# Design review: an antibody Fv against an Aegilops tauschii glycolipid transfer protein domain

The target is a segment of a glycolipid transfer protein domain-containing protein from Aegilops tauschii subsp. strangulata: MLEDIGKLPSVDSTITKARAVTVFLYAHTRVLSLMREFLGKDLVRSGITRFATAYLNLESMLDNKKQLQKLFRSDQLDEMGYLKKAKGSEANKTVRSEFFWRGVDIAVKFFEPL

The starting Fv: VH: QVQLQQSRAELARPGASVKMSCKASGYDFKYYEMQWVKQRPGQALEWIGYILARRNITKNNQKFKDKATLTADKSSSTAYMQLSSLTSDDSAVYYCARIDLLSAYWGQGTTLTVSS VL: DIVLTQSPAILSVTPGDSVSLSCRASQSVSDDLHWYQQRSHESPRLLITYAEILQSGIPSRFSGNGSGTDFTLNINSVETEDFGMYFCQQSNKDSLTFGGGTKLEIK

A model of the two together, with the target as the first chain:
Amino acid sequence: MLEDIGKLPSVDSTITKARAVTVFLYAHTRVLSLMREFLGKDLVRSGITRFATAYLNLESMLDNKKQLQKLFRSDQLDEMGYLKKAKGSEANKTVRSEFFWRGVDIAVKFFEPL
Amino acid sequence: QVQLQQSRAELARPGASVKMSCKASGYDFKYYEMQWVKQRPGQALEWIGYILARRNITKNNQKFKDKATLTADKSSSTAYMQLSSLTSDDSAVYYCARIDLLSAYWGQGTTLTVSS
Amino acid sequence: DIVLTQSPAILSVTPGDSVSLSCRASQSVSDDLHWYQQRSHESPRLLITYAEILQSGIPSRFSGNGSGTDFTLNINSVETEDFGMYFCQQSNKDSLTFGGGTKLEIK
Repeated sequence: MLEDIGKLPSVDSTITKARAVTVFLYAHTRVLSLMREFLGKDLVRSGITRFATAYLNLESMLDNKKQLQKLFRSDQLDEMGYLKKAKGSEANKTVRSEFFWRGVDIAVKFFEPL
Repeated sequence: QVQLQQSRAELARPGASVKMSCKASGYDFKYYEMQWVKQRPGQALEWIGYILARRNITKNNQKFKDKATLTADKSSSTAYMQLSSLTSDDSAVYYCARIDLLSAYWGQGTTLTVSS
Repeated sequence: DIVLTQSPAILSVTPGDSVSLSCRASQSVSDDLHWYQQRSHESPRLLITYAEILQSGIPSRFSGNGSGTDFTLNINSVETEDFGMYFCQQSNKDSLTFGGGTKLEIK
């Protein structure tokens, strides 16, 4: 329904935010090392285009939602100072947003049957 | 170990068609885009398009819409590009590449020579 | 289509010099700008993703910066192995484009 679509996170916006979080986590060696401690593994990363393989990245993030939320709330990450910078601040807002995670769940279901 | 093995060099006449291949190994082929890129001698890289085999999605650079046809065979983990109505401008090295969010893997290239 | 304009087209330097290569996009690509090196007769080699993320195995003398439309690849103290072509590439859209390249050559 068009009205219901207006109340749901867009798939495009969700993919964009998920990619930004992933790029932030991998951009800084100290952040990446800490992420690996919290997750016990790497995220699955999508292809370079915005949509074609987004499913893999979104599913990987959804599988690690709790660990990612713990990471972004941790003193260890906060003390590094990256969360005070624009990209880190935006990644932090994204991971803390239940609207974002609802978008991830919807998007994974949208791609999954293929 | 991700590897992309491209088919051997091609020699063709103007007006003909050629079909070159890119065989992937070391990952689940159908879940990742396969890009195709043209490079004439001494010139820049030129994006042709991609194929995502799992969803049978292709996208071509408008310039190559009527020139290049991208297909894939999931069972053999092989991507194909067919170039039609060949001219001397099609003489180039053609690369396949898997270009991910944070990494890139390139084939060794297939040289196409179009001569009369 | 997004056009990527690289400058200069040719950059002649002596080993040990520090240089900056420019890539300008015709419209914003946010941070979706990547840098490749290509030596003669080789496949492209990814150096930097998302404007500033250095790839594993790439020497730290390489760095990148920029956002939006203006991007720079920096090479601090050029070494002889660094001569060759450098391309920027954008992925902001569901289509990719490459810049025209900068040839880094020995003076």

The site centres on a target loop running from Arg45 to Ala52, which presents Ile48 and Thr49. Nearby lie a helix bearing Arg19, Thr22, Val23, Tyr26 and Ala27, a helix bearing Thr53, Tyr55 and Leu56, and the positively charged Lys87.

Numbering is sequential along each chain and follows no antibody scheme. All structures and effects here are computed from a model of the interface, not measured. Each round alters the incumbent, the best design so far.

## The light-chain edge and the Thr49 loop

Round 1 changes light-chain Asp94 to Trp, and the prediction, in a word, is worse. The aspartate only grazes target Thr49 and Arg50. A bulky indole may be hard to fit there, but the variant cannot be placed reliably on the target, so this is conjecture.

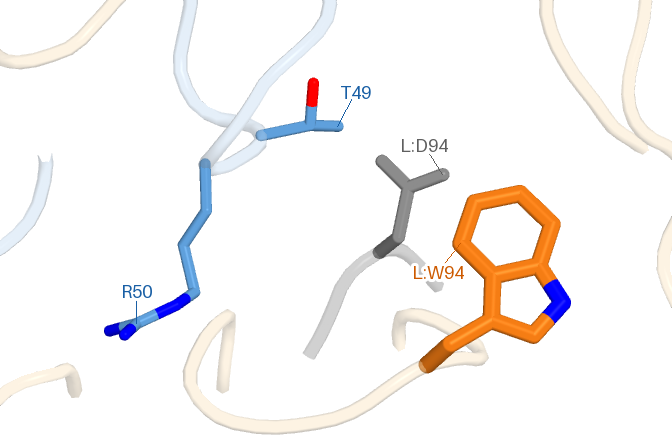
Light-chain Asp94 to Trp is overlaid on the earlier pose, with the old side chain gray, the new one orange, and target Thr49 and Arg50 blue. Each close-up shows one of several predicted models, with close polar atoms joined by dashes; the text follows the consensus of the predictions, so the two can differ.

Round 2 combines heavy-chain Glu33 to Lys, light-chain Tyr50 to Asp and light-chain Leu96 to Ser. Once these are in the sequence, predicted affinity is lower. Glu33 hydrogen-bonds to target Thr49, Tyr50 bonds to target Arg19 and rests on Val23, and Leu96 covers target Ile48. The variant has no dependable binding mode, and the charge reversal cannot be separated from the loss of nonpolar surface.

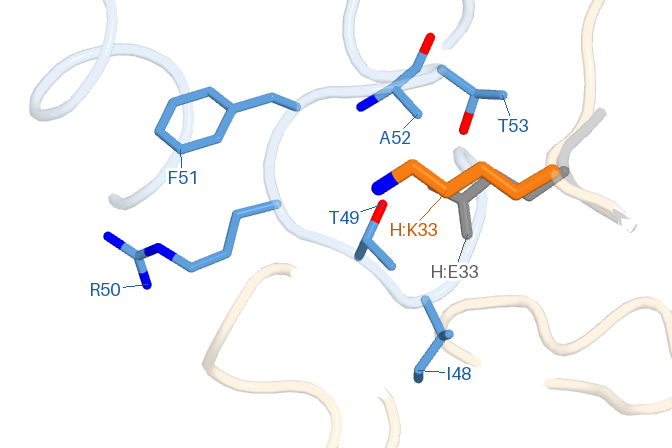
Heavy-chain Glu33 to Lys is overlaid on the earlier pose beside target Ile48 through Thr53.

Round 3 tries heavy-chain Tyr50 to His, which ranks below the incumbent for predicted binding. The tyrosine lies against target Thr49 and Ala52. The smaller ring may fit this patch less well, though its placement is too uncertain to tell.

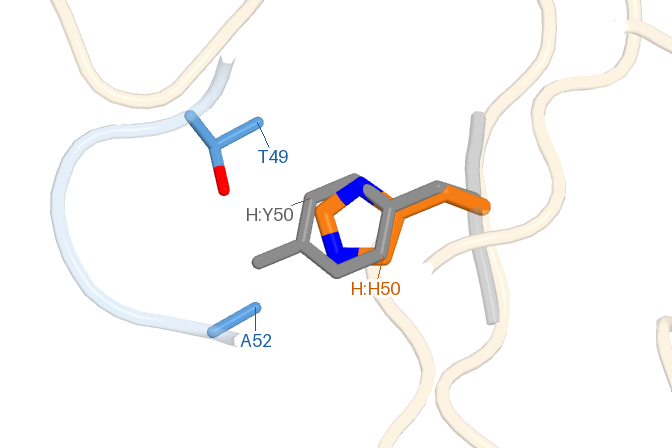
Heavy-chain Tyr50 to His is overlaid on the earlier pose near target Thr49 and Ala52.

In round 4, should the binder carry light-chain Ile53 to Lys, its affinity is expected to fall. Isoleucine meets the methyl group of target Ala27. No reliable complex emerges with lysine, whose charge is plausibly a poor match for that nonpolar spot.

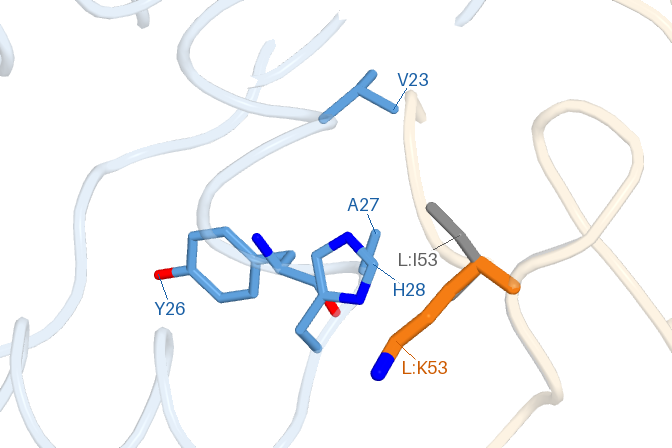
Light-chain Ile53 to Lys is overlaid on the earlier pose by target Val23, Tyr26, Ala27 and His28.

## The heavy-chain loops

Round 5 joins heavy-chain Arg55 to Val, heavy-chain Leu101 to Asp and light-chain Ile53 to Tyr. As far as modelled binding goes, the set is detrimental. Arg55 only brushes target Phe111, but Ile53 contacts target Ala27, and Leu101 leans on target Arg19 and Thr22 while pairing backbones with Ser46. Burying an aspartate could be costly, although the variant's position is unresolved and no substitution can be singled out.

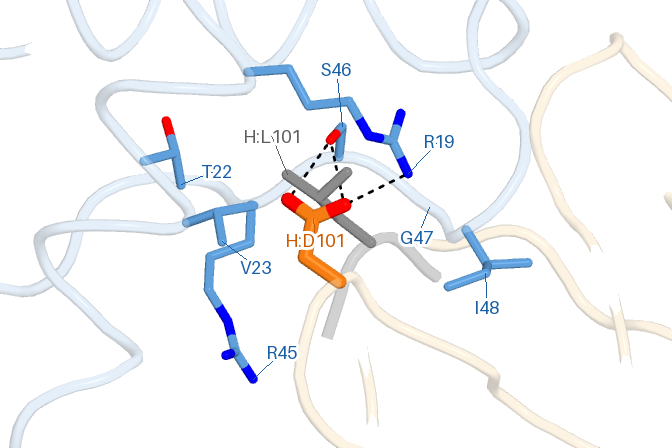
Heavy-chain Leu101 to Asp is shown among target Arg19, Thr22, Val23 and Arg45 through Ile48.

Round 6 makes heavy-chain Arg55 to Lys, and the computed verdict is neutral. Lysine turns a glancing contact with target Phe111 into a hydrogen bond to its backbone. Meanwhile heavy-chain Leu102 trades target Arg45 for Val23, and heavy-chain Tyr32 leaves target Leu56. Gains and losses may cancel, and the starting design remains the incumbent.

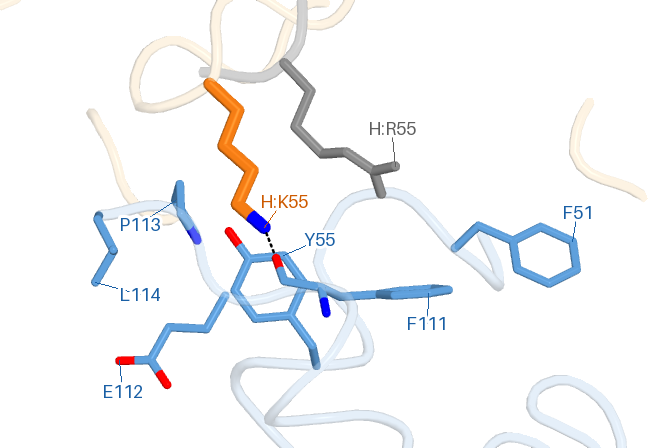
Heavy-chain Arg55 to Lys appears with target Phe51, Tyr55 and Phe111 through Leu114.

Round 7 introduces heavy-chain Leu52 to Phe, Arg55 to Ile and Asp100 to Glu, and with these in place predicted affinity drops. Leu52 sits on target Ala52, while Arg55 skims target Phe111 and Asp100 skims target Ser46 through Ile48. Without a trustworthy structure for the variant, the contacts do not explain the loss.

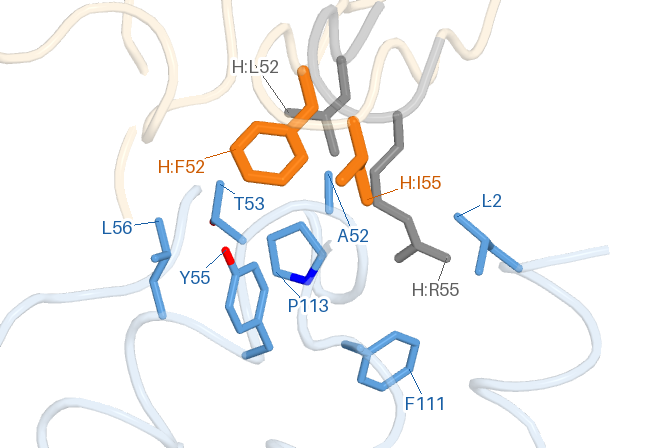
Heavy-chain Leu52 to Phe and Arg55 to Ile are drawn near target Ala52, Thr53, Tyr55, Leu56 and Phe111.

Round 8, heavy-chain Tyr32 to Asp, trails the incumbent in computed binding. The ring rests against target Leu56, and a short carboxylate is probably a poor partner for that leucine. The new arrangement is uncertain.

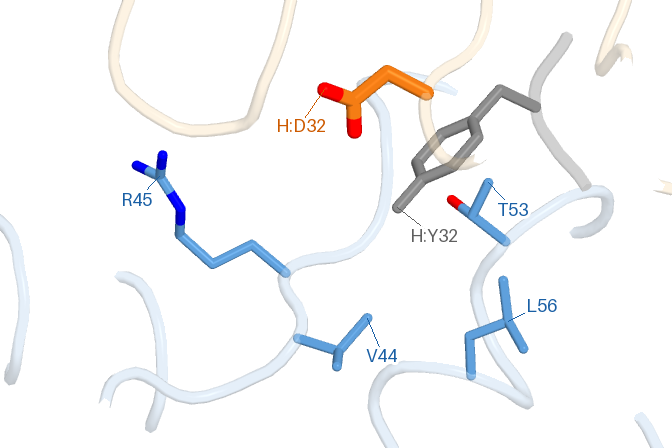
Heavy-chain Tyr32 to Asp is shown with target Val44, Arg45, Thr53 and Leu56.

In round 9, giving the binder heavy-chain Leu102 to His is expected to weaken its affinity. Leucine nestles against target Tyr26 and Arg45. The variant finds no convincing placement, perhaps because imidazole is too polar for this surface.

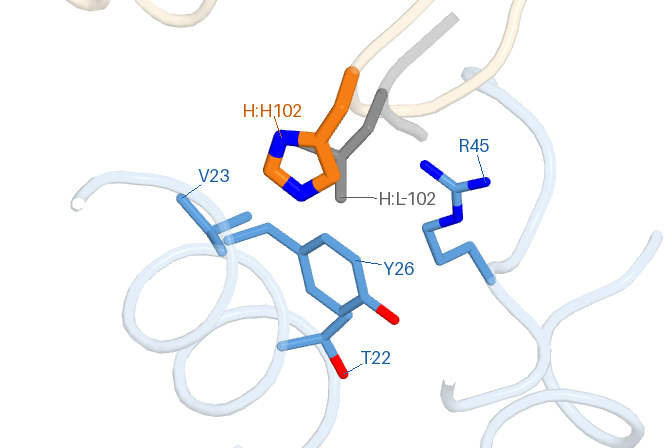
Heavy-chain Leu102 to His appears beside target Thr22, Val23, Tyr26 and Arg45.

## CDR-L1 and CDR-H2

Round 10 changes light-chain Asp32 to Glu, and the one-word prediction is better. Aspartate scarcely reaches target Arg50, whereas glutamate forms salt bridges with target Arg19 and Arg50. The extra methylene seems to carry the same charge into range. Although heavy-chain Tyr32 loses its contact with target Leu56, this variant becomes the incumbent.

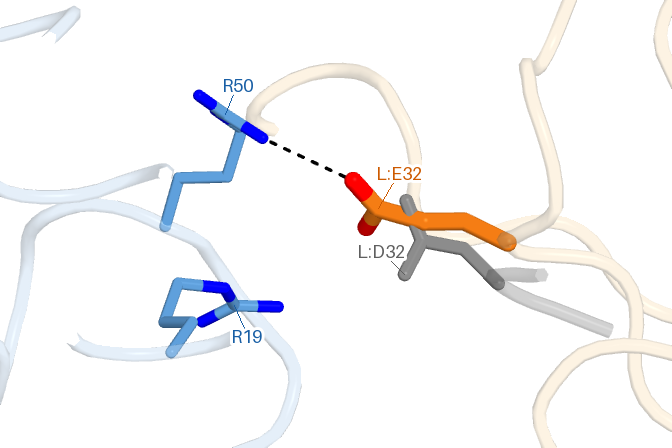
Light-chain Asp32 to Glu is shown with target Arg19 and Arg50.

Round 11 returns to heavy-chain Arg55 to Lys, and once it is in the sequence, predicted affinity is about the same. In this incumbent, arginine lies against target Tyr55 and Leu114 and bonds to the backbones of Phe111 and Leu114. Lysine keeps only the Leu114 contacts, which suggests the others add little. Arginine stays.

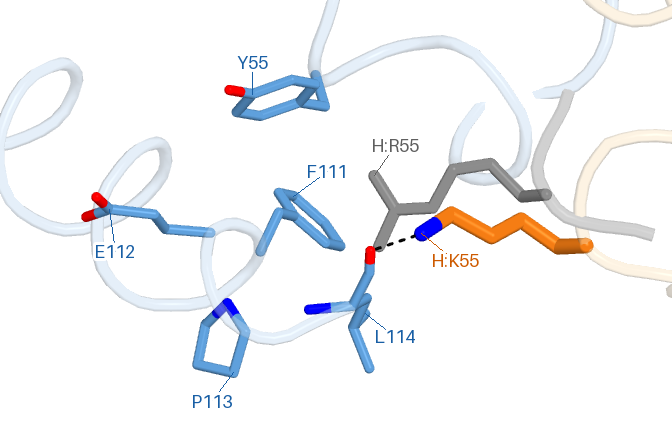
Heavy-chain Arg55 to Lys is drawn by target Tyr55 and Phe111 through Leu114.

Round 12 tests heavy-chain Tyr50 to Lys, which ranks far below the incumbent for predicted binding. The ring covering target Thr49 and Ala52 is gone, and no credible complex results. A positive charge may be unwelcome beside a loop that already carries arginines.

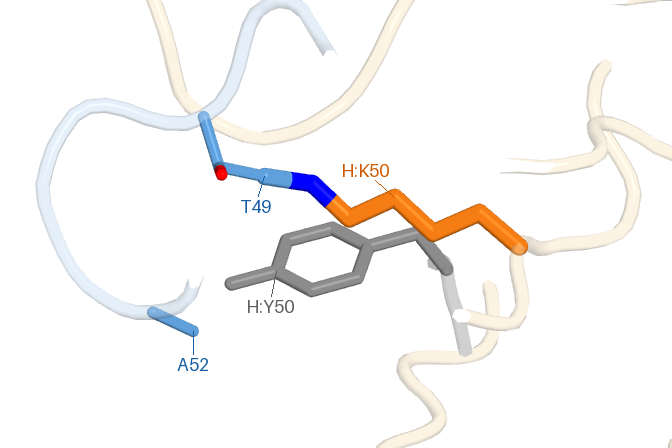
Heavy-chain Tyr50 to Lys appears next to target Thr49 and Ala52.

## The central loop and the target's C-terminal end

Round 13 brings together heavy-chain Tyr50 to Gln, Ile99 to Leu and Leu101 to Val. For modelled binding, the combination is beneficial. Gln50 keeps tyrosine's contact with target Thr49, adds a hydrogen bond to it, and touches Phe51 instead of Ala52. Leu99 preserves the packing and backbone bond with target Ile48. Val101 stays on target Arg19, gives up Thr22, and bonds through its backbone to Arg45 and the Ser46 backbone.

Nearby, heavy-chain Glu33 shifts its packing from target Thr49 and Ala52 to Phe51 and gains bonds to the Ala52 and Thr53 backbones, while heavy-chain Tyr31 leaves target Leu56. Better hydrogen bonding along the loop may explain the gain, but no substitution earns the credit alone. All three carry forward.

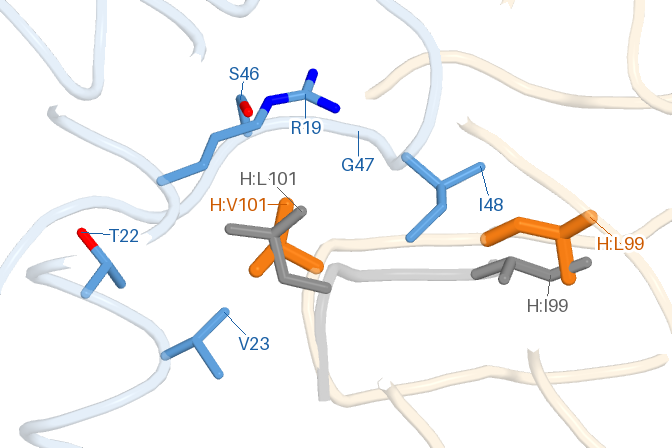
Heavy-chain Leu101 to Val and Ile99 to Leu are shown with target Arg19, Thr22, Val23 and Ser46 through Ile48.

In round 14, should the new incumbent carry heavy-chain Arg55 to Lys, its affinity is expected to hold about steady. Arginine touches target Leu114 and bonds to its backbone, while lysine makes no lasting contact. This edge again appears to matter little, and the substitution is not kept.

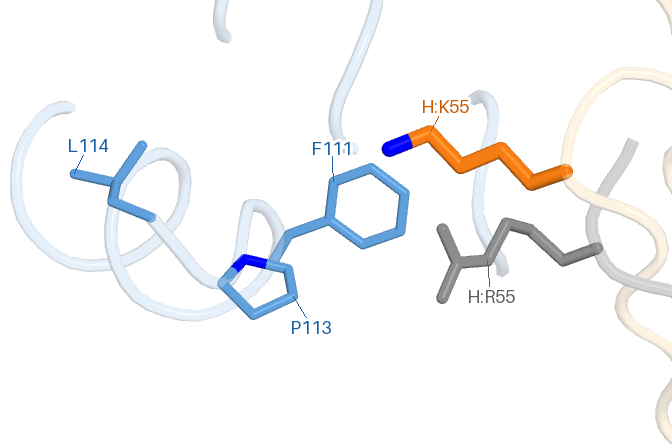
Heavy-chain Arg55 to Lys is drawn near target Phe111, Pro113 and Leu114.

Round 15 combines heavy-chain Arg54 to Asp, heavy-chain Leu102 to Trp and light-chain Asp94 to Tyr. As far as predicted binding goes, this is strongly detrimental. Asp54 loses arginine's bond to the target Leu114 backbone, and heavy-chain Arg55 stops packing there. Trp102 covers target Tyr26 and Ala27 instead of Val23 and Tyr26.

There are gains too: Tyr94 bonds to and rests on target Thr49, which aspartate only grazed, heavy-chain Tyr32 engages target Arg45, and heavy-chain Leu52 reaches target Ala52. The contacts thus do not explain so large a drop, and the incumbent stands.

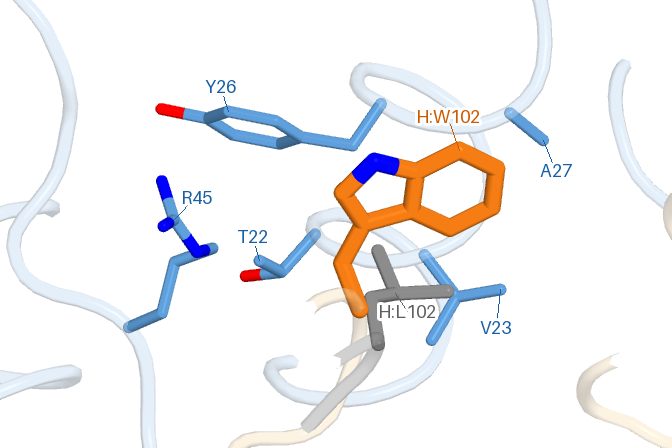
Heavy-chain Leu102 to Trp appears among target Thr22, Val23, Tyr26, Ala27 and Arg45.

Round 16 makes heavy-chain Leu52 to Phe alone, and the predicted result, in a word, is better. Leucine contacts target Thr53, whereas phenylalanine spans Ala52 and Thr53, and heavy-chain Ile57 also settles on target Ala52. The broader ring probably covers this patch more fully, and it is kept. The loss in round 7 may therefore reflect the accompanying substitutions or the earlier background.

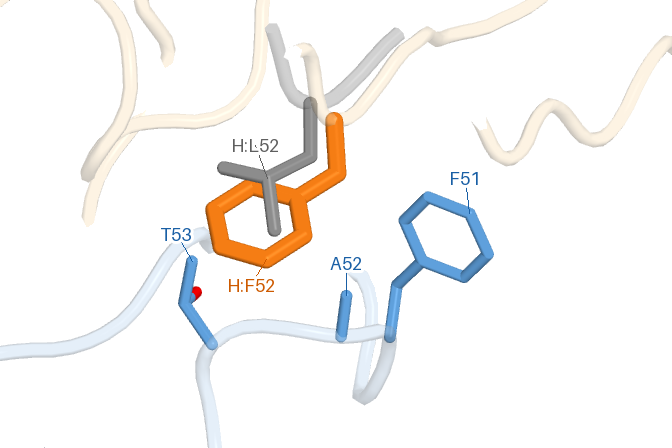
Heavy-chain Leu52 to Phe is shown against target Phe51, Ala52 and Thr53.

## The whole interface

The best design overall is: VH: QVQLQQSRAELARPGASVKMSCKASGYDFKYYEMQWVKQRPGQALEWIGQIFARRNITKNNQKFKDKATLTADKSSSTAYMQLSSLTSDDSAVYYCARLDVLSAYWGQGTTLTVSS VL: DIVLTQSPAILSVTPGDSVSLSCRASQSVSDELHWYQQRSHESPRLLITYAEILQSGIPSRFSGNGSGTDFTLNINSVETEDFGMYFCQQSNKDSLTFGGGTKLEIK

It carries light-chain Asp32 to Glu and heavy-chain Tyr50 to Gln, Leu52 to Phe, Ile99 to Leu and Leu101 to Val. Its predicted binding is far better than the starting design's, with moderate confidence in the modelled interface.

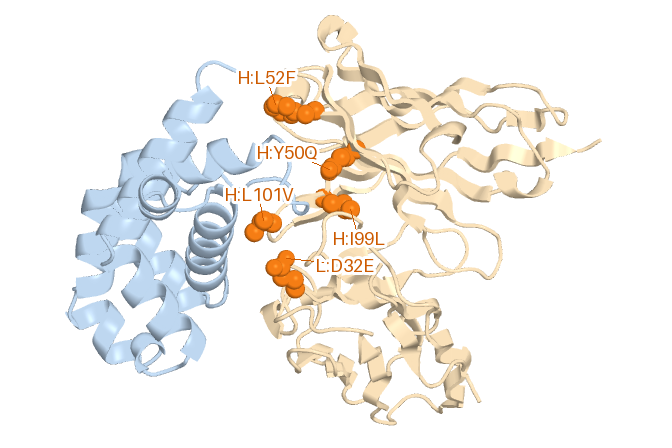
The final complex shows the target in pale blue, the binder in pale orange, and side chains that differ from the start as orange spheres.

The predictions favor a binder that grips the central loop. Around target Ile48, that means aliphatic side chains at heavy-chain 99 and 101 and light-chain 96, with backbone hydrogen bonds from CDR-H3. Along target Thr49 through Thr53, it means hydrogen-bonding heavy-chain Glu33 and Gln50 beside an aromatic Phe52. On the neighbouring helix, heavy-chain Leu102 and light-chain Tyr50 and Ile53 supply nonpolar cover.

They also favor acids long enough to reach basic residues: light-chain Glu32 pairs with target Arg50, though its Arg19 bridge is absent from the final model, and light-chain Asp31 and Glu52 pair with target Lys87. Arg and Lys serve about equally at heavy-chain 55.

The predictions disfavor His and especially Lys at heavy-chain 50, Asp at heavy-chain 32, His at heavy-chain 102, Lys at light-chain 53 and Trp at light-chain 94. Substitutions that lose only in combination remain unproven on their own.